# Reading a minibinder's interface with a DUF4115 protein

The target is a DUF4115 domain-containing protein from the Bacillus cereus group.

Target sequence: VKKAENSPLDTKKEEAKAEEPKKEEPKKEEPKKEEQPAQPTGQQEVKVVGTTGKVSTLEIHNNKTLELEIIAKGTSYVDVKDDAGNEILNTTVQDGQTEKRDVSTAKEVRLNIGNATNVEVKLNGQVVAFPLDPEKELHQRLVIKNQGIEQPAQ

Starting binder sequence: QSALERARRELRRELLEMRRREGGKLDLGVYYYEYRQRLKARGLDVSEYVDEEEEEDEFYEFFEAA

Co-folded model of the target and the binder:
Amino acid sequence: VKKAENSPLDTKKEEAKAEEPKKEEPKKEEPKKEEQPAQPTGQQEVKVVGTTGKVSTLEIHNNKTLELEIIAKGTSYVDVKDDAGNEILNTTVQDGQTEKRDVSTAKEVRLNIGNATNVEVKLNGQVVAFPLDPEKELHQRLVIKNQGIEQPAQ
Amino acid sequence: QSALERARRELRRELLEMRRREGGKLDLGVYYYEYRQRLKARGLDVSEYVDEEEEEDEFYEFFEAA
């Protein structure tokens, strides 16, 4: 016996999807590709000042602004601070990850790179070679002094 | 204090062993980052008590001495 009382569970409280897209699609012609072509800055120059241990000091000259770009081609710890000790980036980066930071107002940027073979560093689009051979010194710290537009000597 | 130092030692040992099991392919900084995250998760963020460079240097020395 079955009391299949086809009880209509007509509580159709179902998902009356009023998901009818009644929304306005914002124009997505958003200017999103601001991939500025790397304009030759004329005389932008990155100089290695010296190296002690795994710390290398560099200077960048004749730049109006400063954008730091960290491009990961493998896993690496990355820490970036400015001269005041403010944390700009602290993470483990992975292959395919790119981090960009505008550090134009910092007098100095301190990079701590756990594996220099897995990271490329760019300043204003210019590749900066690690002063120590990355295959021999994986862990490198870079102190980049932001000299900006050349100033008179004091 | 004593609890903080015990946690630091335990985490360093655990992460050293993890690195050995993973074959040593990742740089020590990856484990230092994880170390700091695990301390934070236990409420033991030491960033205000210890110079961060000294803490990192001590961490690296521990791993290199092992």
């Amino acid at each position: 016996v079955k009391k299949a009382e086809n009880s209509p569970l007509d509580t159709k409280k179902e998902e009356a999807k009023a998901e009818e897209p009644k929304k306005e699609e914002p124009k997505k012609e958003e200017p999103k590709k601001e991939e500025q072509p790397a304009q030759p800055t004329g005389q932008q120059e990155v100089k290695v000042v010296g190296t002690t241990g795994k710390v290398s000091t560099l200077e960048i000259h004749n730049n109006k602004t400063l954008e730091l770009e960290i491009i990961a081609k493998g896993t690496s710890y990355v820490d970036v601070k400015d001269d005041a000790g403010n944390e700009i980036l602290n993470t483990t980066v992975q292959d395919g990850q790119t981090e960009k930071r505008d550090v134009s107002t910092a007098k100095e940027v301190r990079l701590n790179i756990g594996n220099a073979t897995n990271v490329e560093v760019k300043l204003n689009g210019q590749v900066v070679a690690f002063p120590l051979d990355p295959e021999k010194e994986l862990h490198q710290r870079l102190v980049i002094k932001n000299q900006g537009i050349e100033q008179p000597a004091q | 204090q004593s609890a903080l130092e015990r946690a630091r030692r335990e985490l360093r040992r655990e992460l050293l062993e993890m690195r050995r099991r993973e074959g040593g392919k990742l740089d020590l900084g990856v484990y230092y980052y994880e170390y700091r995250q695990r301390l934070k998760a236990r409420g033991l963020d030491v960033s205000e008590y210890v110079d961060e460079e000294e803490e990192e240097d001590e961490f690296y020395e521990f791993f290199e001495a092992a």

Every structure and every effect on binding described here is predicted by computation, not measured.

## Helix 2 and its flanking loops

What happens when the starting binder, our first running best, takes Tyr33Trp, Val46Asp, Asp51Glu and Phe62Tyr? Predicted binding is far weaker, and the mutant cannot be placed reliably on the target. Of the original residues, only Tyr33 in helix 2 makes steady contact, resting against the target's Tyr77, Asn90 and Thr91. Tryptophan may be too bulky there, but the other mutations could share the blame.

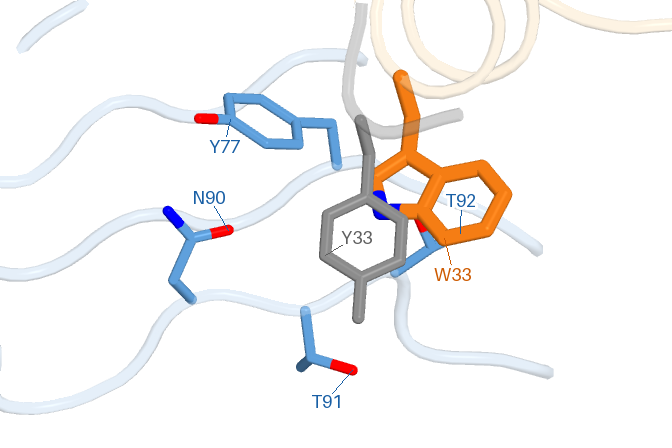
Tyr33Trp beside target Tyr77, Asn90, Thr91 and Thr92, with the old side chain gray, the new one orange and target residues blue. Each close-up shows one of several predicted models, with close polar atoms joined by dashes; a bond that most other predictions lack is treated as absent in the text.

Does Asp45Glu, which lengthens a loop side chain by one carbon, make a difference? The mutant scores below the running best. Neither acid holds on to the target, yet binder Tyr32 loses its packing against target Tyr77, and binder Asp57 its salt bridge to target Arg141. The loop may influence how the helices on either side sit.

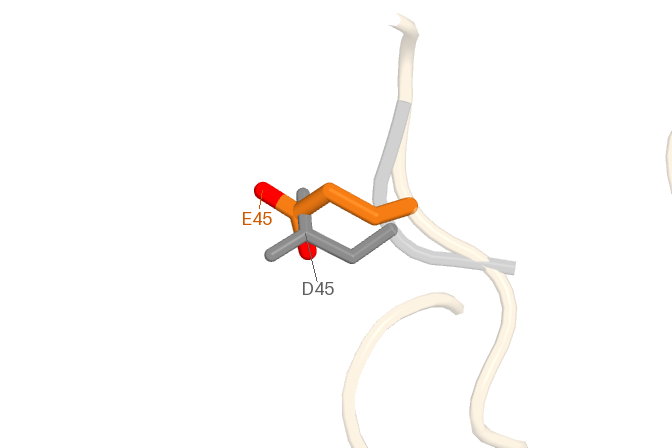
Asp45Glu, with no target residue near enough to draw.

How does the binder fare with Asp27Ser, Val30Asn, Glu52Gln and Tyr60Ser? It is predicted to bind much worse, with no dependable binding arrangement. In the running best, loop residue Asp27 hydrogen-bonds to the backbone of target Tyr77 and lies against Gly114 and Asn115. Binder Val30, Glu52 and Tyr60 meet target Thr92, Lys81 and His139, respectively. With so much of the interface altered, no single cause stands out.

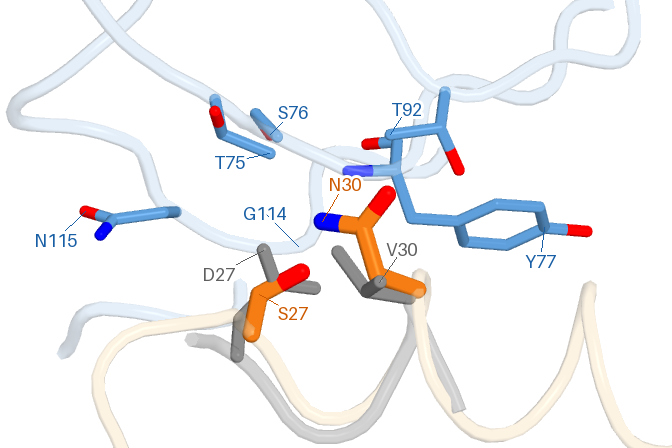
Asp27Ser and Val30Asn laid onto the earlier pose, near target Thr75, Tyr77, Thr92, Gly114 and Asn115.

What does Leu26Lys do on its own? By the score it is far inferior. The binder's loop leucine leans on target Thr75, whereas the lysine mutant has no convincing placement. Threonine offers a methyl group for nonpolar packing, and a flexible, charged side chain is probably a poor partner for it.

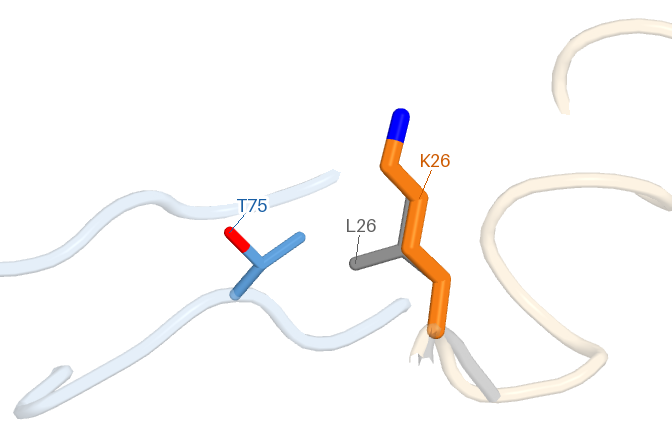
Leu26Lys laid onto the earlier pose, beside target Thr75.

## Where helices 2 and 3 meet the target

Suppose Gly29Ala and Tyr32Gln in helix 2 come with Glu52Tyr and Asp57Phe in helix 3: what follows? Predicted binding is much weaker, and the complex becomes uncertain. Binder Gly29 originally grazes target Tyr77 and Tyr32 sits against it, while Glu52 and Asp57 form salt bridges to target Lys81 and Arg141. Giving up ring packing and charge pairing together is a plausible cause, though their shares cannot be separated.

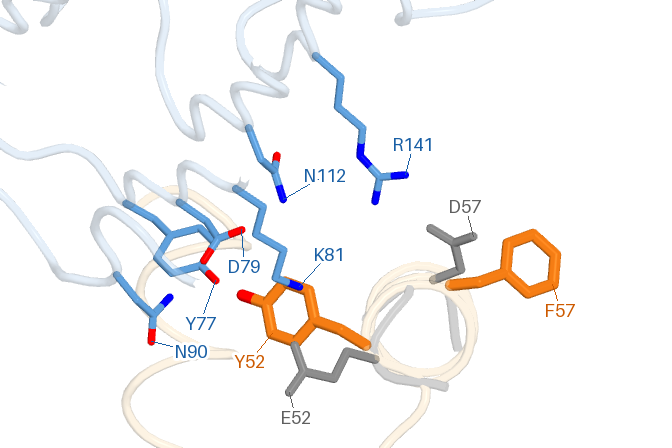
Glu52Tyr and Asp57Phe laid onto the earlier pose, near target Tyr77, Asp79, Lys81 and Arg141.

How does a larger ring in helix 3, Tyr60Trp, compare? The mutant is predicted to bind worse. Tyrosine packs against target His139, and tryptophan keeps that contact while adding a hydrogen bond to the same residue. The contacts do not explain the decline, a reminder that an added hydrogen bond need not improve a design.

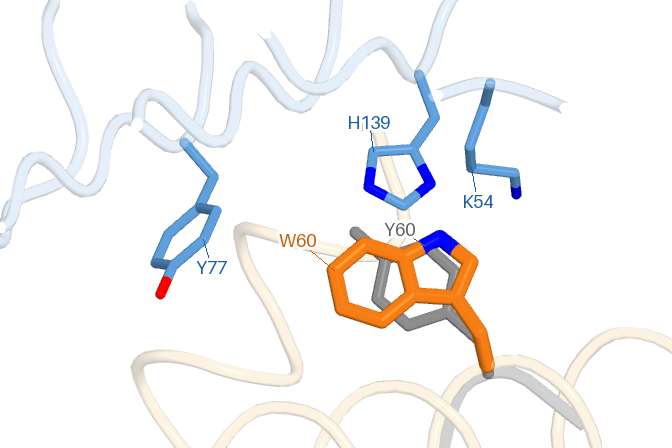
Tyr60Trp with target Lys54, Tyr77 and His139.

What if Glu56Gln removes a charge from helix 3 while preserving the side chain's size? This mutant is inferior by the score. Glutamate hydrogen-bonds to target Asn112 and forms a salt bridge with Arg141. Glutamine hydrogen-bonds to both and touches His139, while the binder shifts and its Glu53 settles against Arg141. A neutral hydrogen bond apparently does not make up for the charge pairing with arginine.

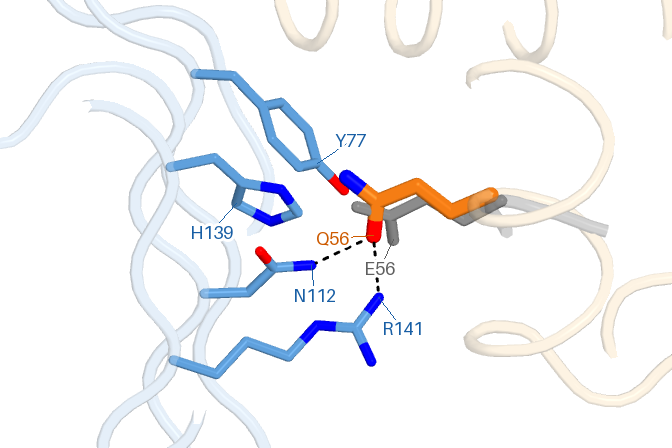
Glu56Gln among target Tyr77, Asn112, His139 and Arg141.

Back in helix 2, what comes of Tyr33Met? It scores far below the running best, and no trustworthy pose emerges. Methionine is hydrophobic, but lacks the flat ring and hydroxyl that tyrosine presents to target Tyr77, Asn90 and Thr91. Since this mutation stands alone, it suggests that nonpolar character is not enough for this patch.

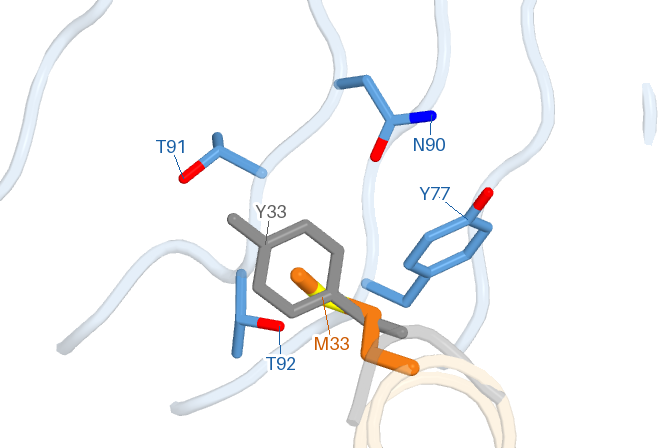
Tyr33Met with target Tyr77, Asn90, Thr91 and Thr92.

And what of Glu52Gln by itself? Predicted binding is about the same, so the running best keeps glutamate. That residue pairs with target Lys81 but also lies near the negative Glu87. Glutamine only brushes Lys81, the pose moves, and binder Glu53 loses its salt bridge to target Arg141. Lost attraction and relieved repulsion may roughly cancel.

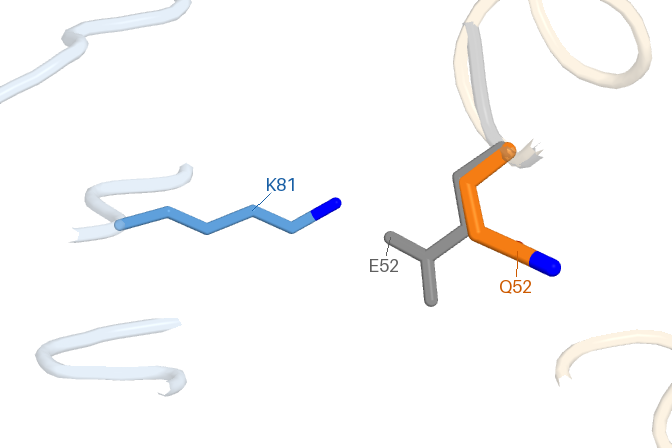
Glu52Gln beside target Lys81, with the old binder laid onto the new pose.

Where does a smaller ring, Tyr60His, leave the binder? It is predicted to bind far worse. Tyrosine's contact with target His139 gives way to a complex too uncertain to interpret. Histidine is smaller and more polar, and the larger tryptophan also falls short, so tyrosine may offer the best match of size and chemistry among those tried.

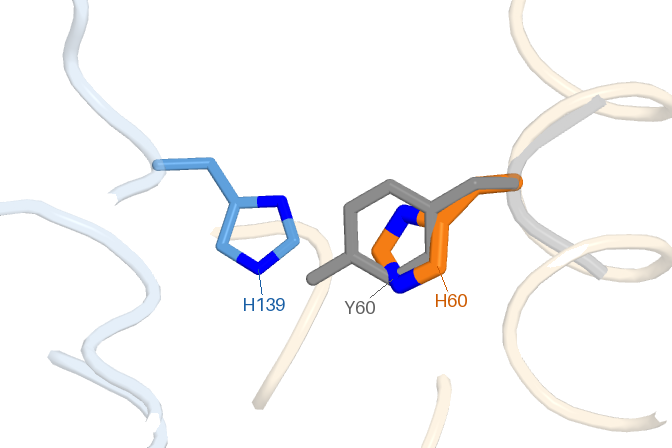
Tyr60His laid onto the earlier pose, beside target His139.

What is the effect of Tyr33Glu, which trades a ring for an acid? Predicted binding is much weaker, with no reliable placement. Glutamate offers little surface to lay against target Tyr77, Asn90 and Thr91, and its charge is costly to shield from water. Taken with the methionine result, this points to a preference for tyrosine's broad, flat side chain.

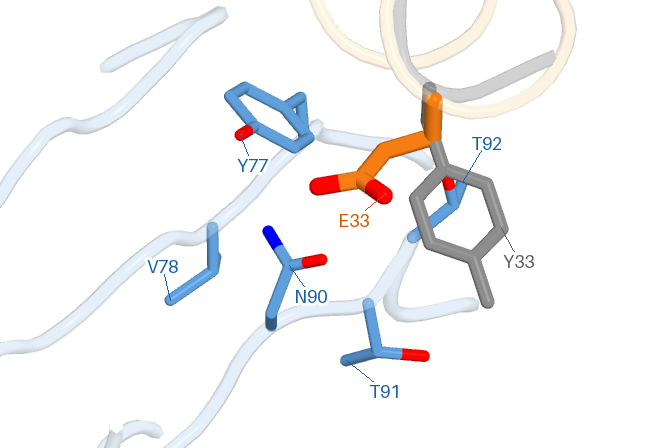
Tyr33Glu laid onto the earlier pose, near target Tyr77, Val78, Asn90, Thr91 and Thr92.

## Around target Thr75 and Tyr77, and the scaffold behind

How do Leu4Phe, Leu26Tyr, Ser47Ala and Val50Ala perform together? The mutant is predicted to bind better and becomes the running best, carrying all four mutations forward. Only position 26 has steady target contact, with tyrosine taking over leucine's place against Thr75. Elsewhere, binder Glu52 is no longer close to the like charge of target Glu87. The ring may cover Thr75 better, but the mutations in helix 1 and the loop before helix 3 could also contribute.

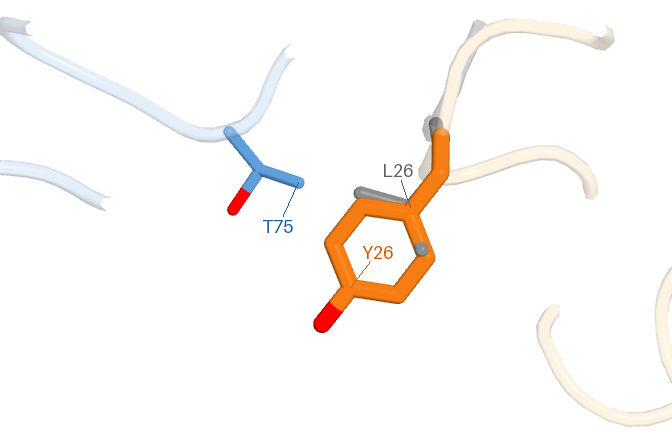
Leu26Tyr beside target Thr75.

On this background, what do Asp27Gly, Glu53Ala, Glu56Leu and Asp57Glu bring? The result is far inferior by the score, and its pose is unresolved. The binder gives up the Asp27 side chain near target Tyr77, Gly114 and Asn115, along with the Glu56 carboxylate that engages Asn112 and Arg141. Binder Glu53 only skims Arg141 by now, while Asp57 forms a salt bridge with it. Thinning this acidic cluster probably hurts, as Glu56Gln suggests, and glycine may also loosen the loop.

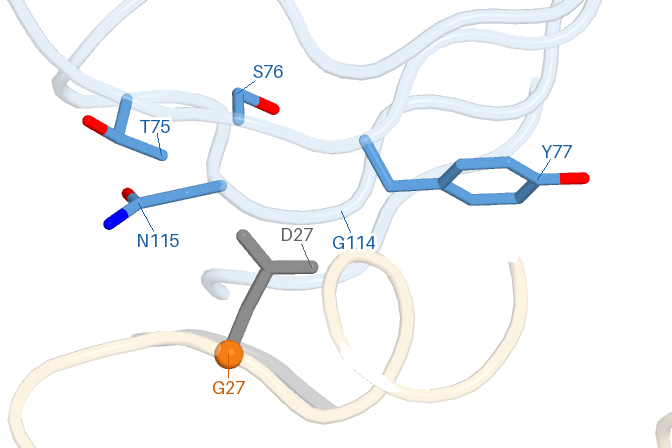
Asp27Gly laid onto the earlier pose, near target Thr75, Ser76, Tyr77, Gly114 and Asn115.

What would you expect from Arg38Ala in helix 2? It scores far below the running best. Neither arginine nor alanine makes lasting contact with the target, so the contacts offer no explanation. Arg38 might support the binder's own fold or charge balance.

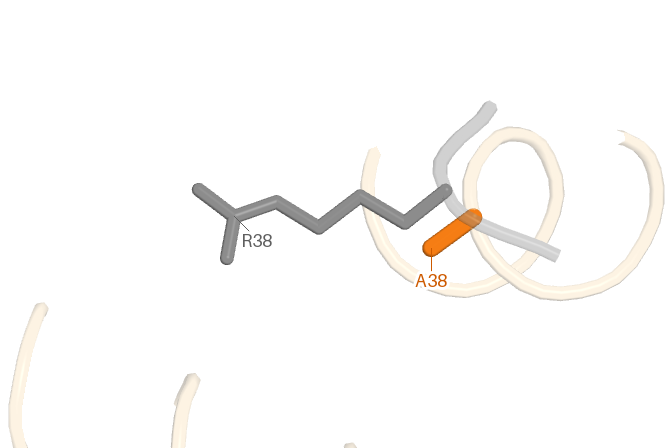
Arg38Ala, with no target residue close enough to show.

How about Tyr26Glu, Asp27Ala, Val30Ser and Tyr33Phe at once? This mutant is predicted to bind much worse and finds no credible seat on the target. The original residues cover target Thr75, Tyr77, the stretch from Asn90 to Thr92, and Gly114 and Asn115. A charge at binder position 26 recalls Leu26Lys, but amid these mutations we cannot tell whether phenylalanine alone would serve at position 33.

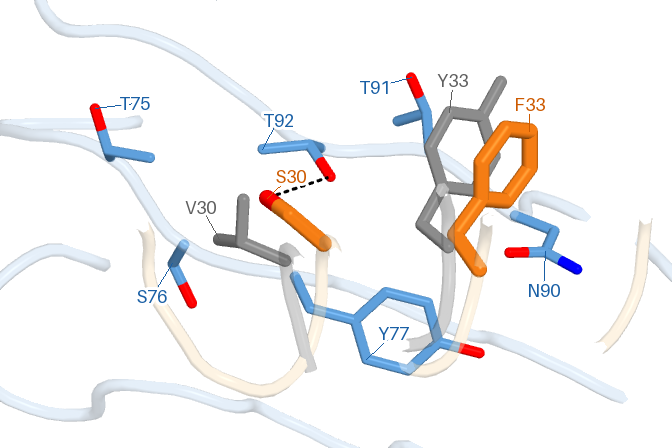
Tyr33Phe and Val30Ser with target Thr75, Tyr77, Asn90, Thr91 and Thr92.

## The binder's acidic residues and their neighbors

What changes when Glu52Asp shortens an acid in helix 3? Predicted binding is stronger, and this mutant becomes the running best. Aspartate retains the salt bridge to target Lys81, although it lies near the negative Asp79 and Glu87. Meanwhile, binder Arg36 gains salt bridges to those same target acids. The shorter side chain may let Arg36 reach them, forming a network of alternating charges that outweighs the repulsion.

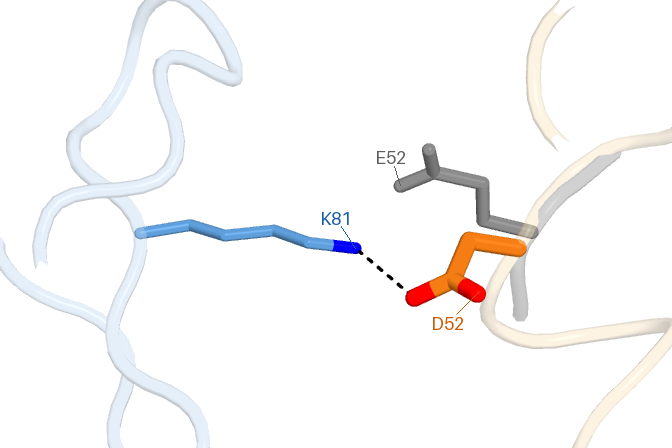
Glu52Asp beside target Lys81, with the old binder laid onto the new pose.

With Asp52 in place, what follows from Glu5Leu, Glu22Asp, Asp27Glu and Asp45Glu? The mutant scores far below the running best. Glu27 preserves the hydrogen bond to the backbone of target Tyr77 and the packing against Gly114 and Asn115, and the other mutated positions have no steady target partner. Binder Val30 does lose touch with target Thr92, while Asp52 is no longer near target Asp79. A longer residue at 27 might displace helix 2, but Asp45Glu is already unfavorable alone in the starting binder.

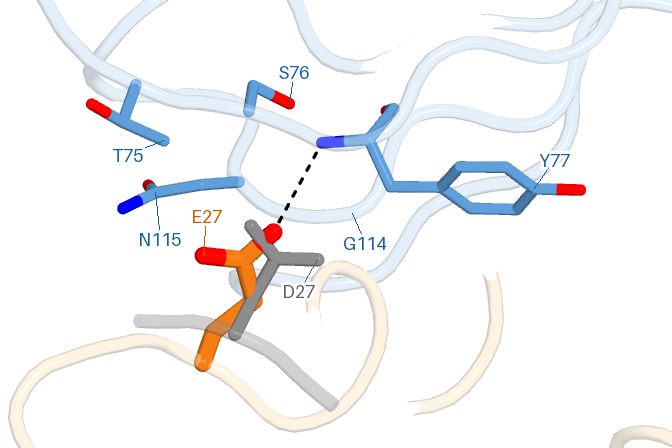
Asp27Glu with target Thr75, Ser76, Tyr77, Gly114 and Asn115.

What does shortening an acid do in helix 2, with Glu34Asp? Predicted binding is far weaker. Neither residue engages the target steadily, but the binder shifts and its Arg36 loses the salt bridges to target Asp79 and Glu87. Aspartate generally favors helices less than glutamate does, so here it may disturb the helix that presents Arg36.

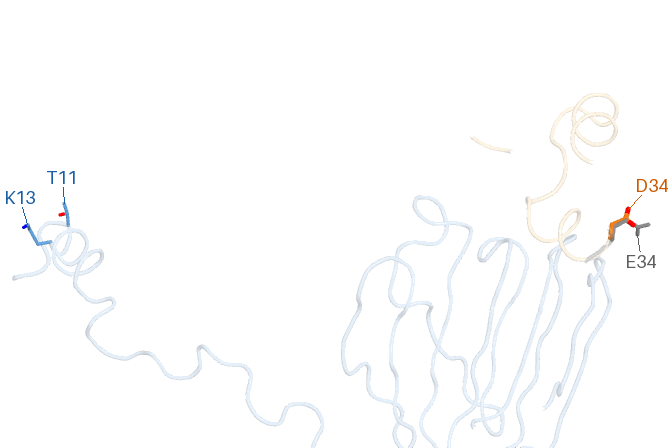
Glu34Asp with target Thr11 and Lys13.

How does the binder respond to Glu22Asn, Gly29Leu, Tyr31Ile and Glu34Trp? It is far inferior by the score, and its position on the target is uncertain. Gly29 lightly touches target Tyr77 in the running best, while the other three have no regular contact. Leucine may crowd that close approach, and position 34 is sensitive on its own, but neither explanation is isolated here.

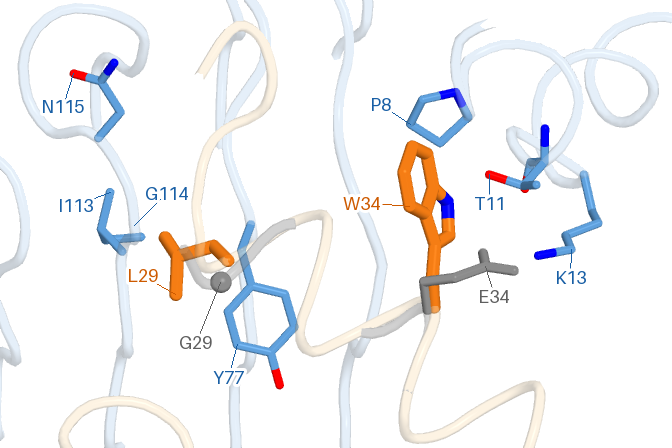
Gly29Leu and Glu34Trp laid onto the earlier pose, near target Thr11, Lys13, Tyr77, Gly114 and Asn115.

## The whole interface

The overall best design carries Leu4Phe, Leu26Tyr, Ser47Ala, Val50Ala and Glu52Asp. It is predicted to bind far better than the starting binder, and its interface is modelled with confidence.

Its sequence: QSAFERARRELRRELLEMRRREGGKYDLGVYYYEYRQRLKARGLDVAEYADDEEEEDEFYEFFEAA

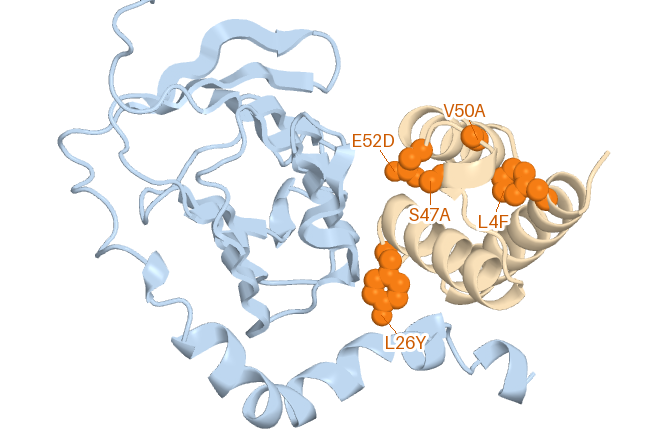
The final complex, with the target pale blue, the binder pale orange and side chains that differ from the start as orange spheres.

So what does this target want from a binder? Around target Tyr77, the predictions favor aromatic packing from binder Tyr32 and Tyr33, with the clearest evidence for Tyr33. Beside them, the best design keeps a small Gly29, places Val30 against target Thr92 and uses Asp27 to hydrogen-bond to the target backbone, although these positions are tested only in combinations. Position 26 appears to need a sizeable uncharged side chain against target Thr75, and position 60 does best with tyrosine against target His139.

The predictions also favor complementary charges: binder Glu56 and Asp57 facing target Arg141, a short acid at 52 facing target Lys81, and Arg36 reaching target Asp79 and Glu87. They argue against a charge at binder position 26, methionine or glutamate at 33, a neutral residue at 56, and histidine or tryptophan at 60. They also favor leaving binder Glu34, Arg38 and Asp45 in place, since a single mutation at each weakens predicted binding even though none steadily touches the target.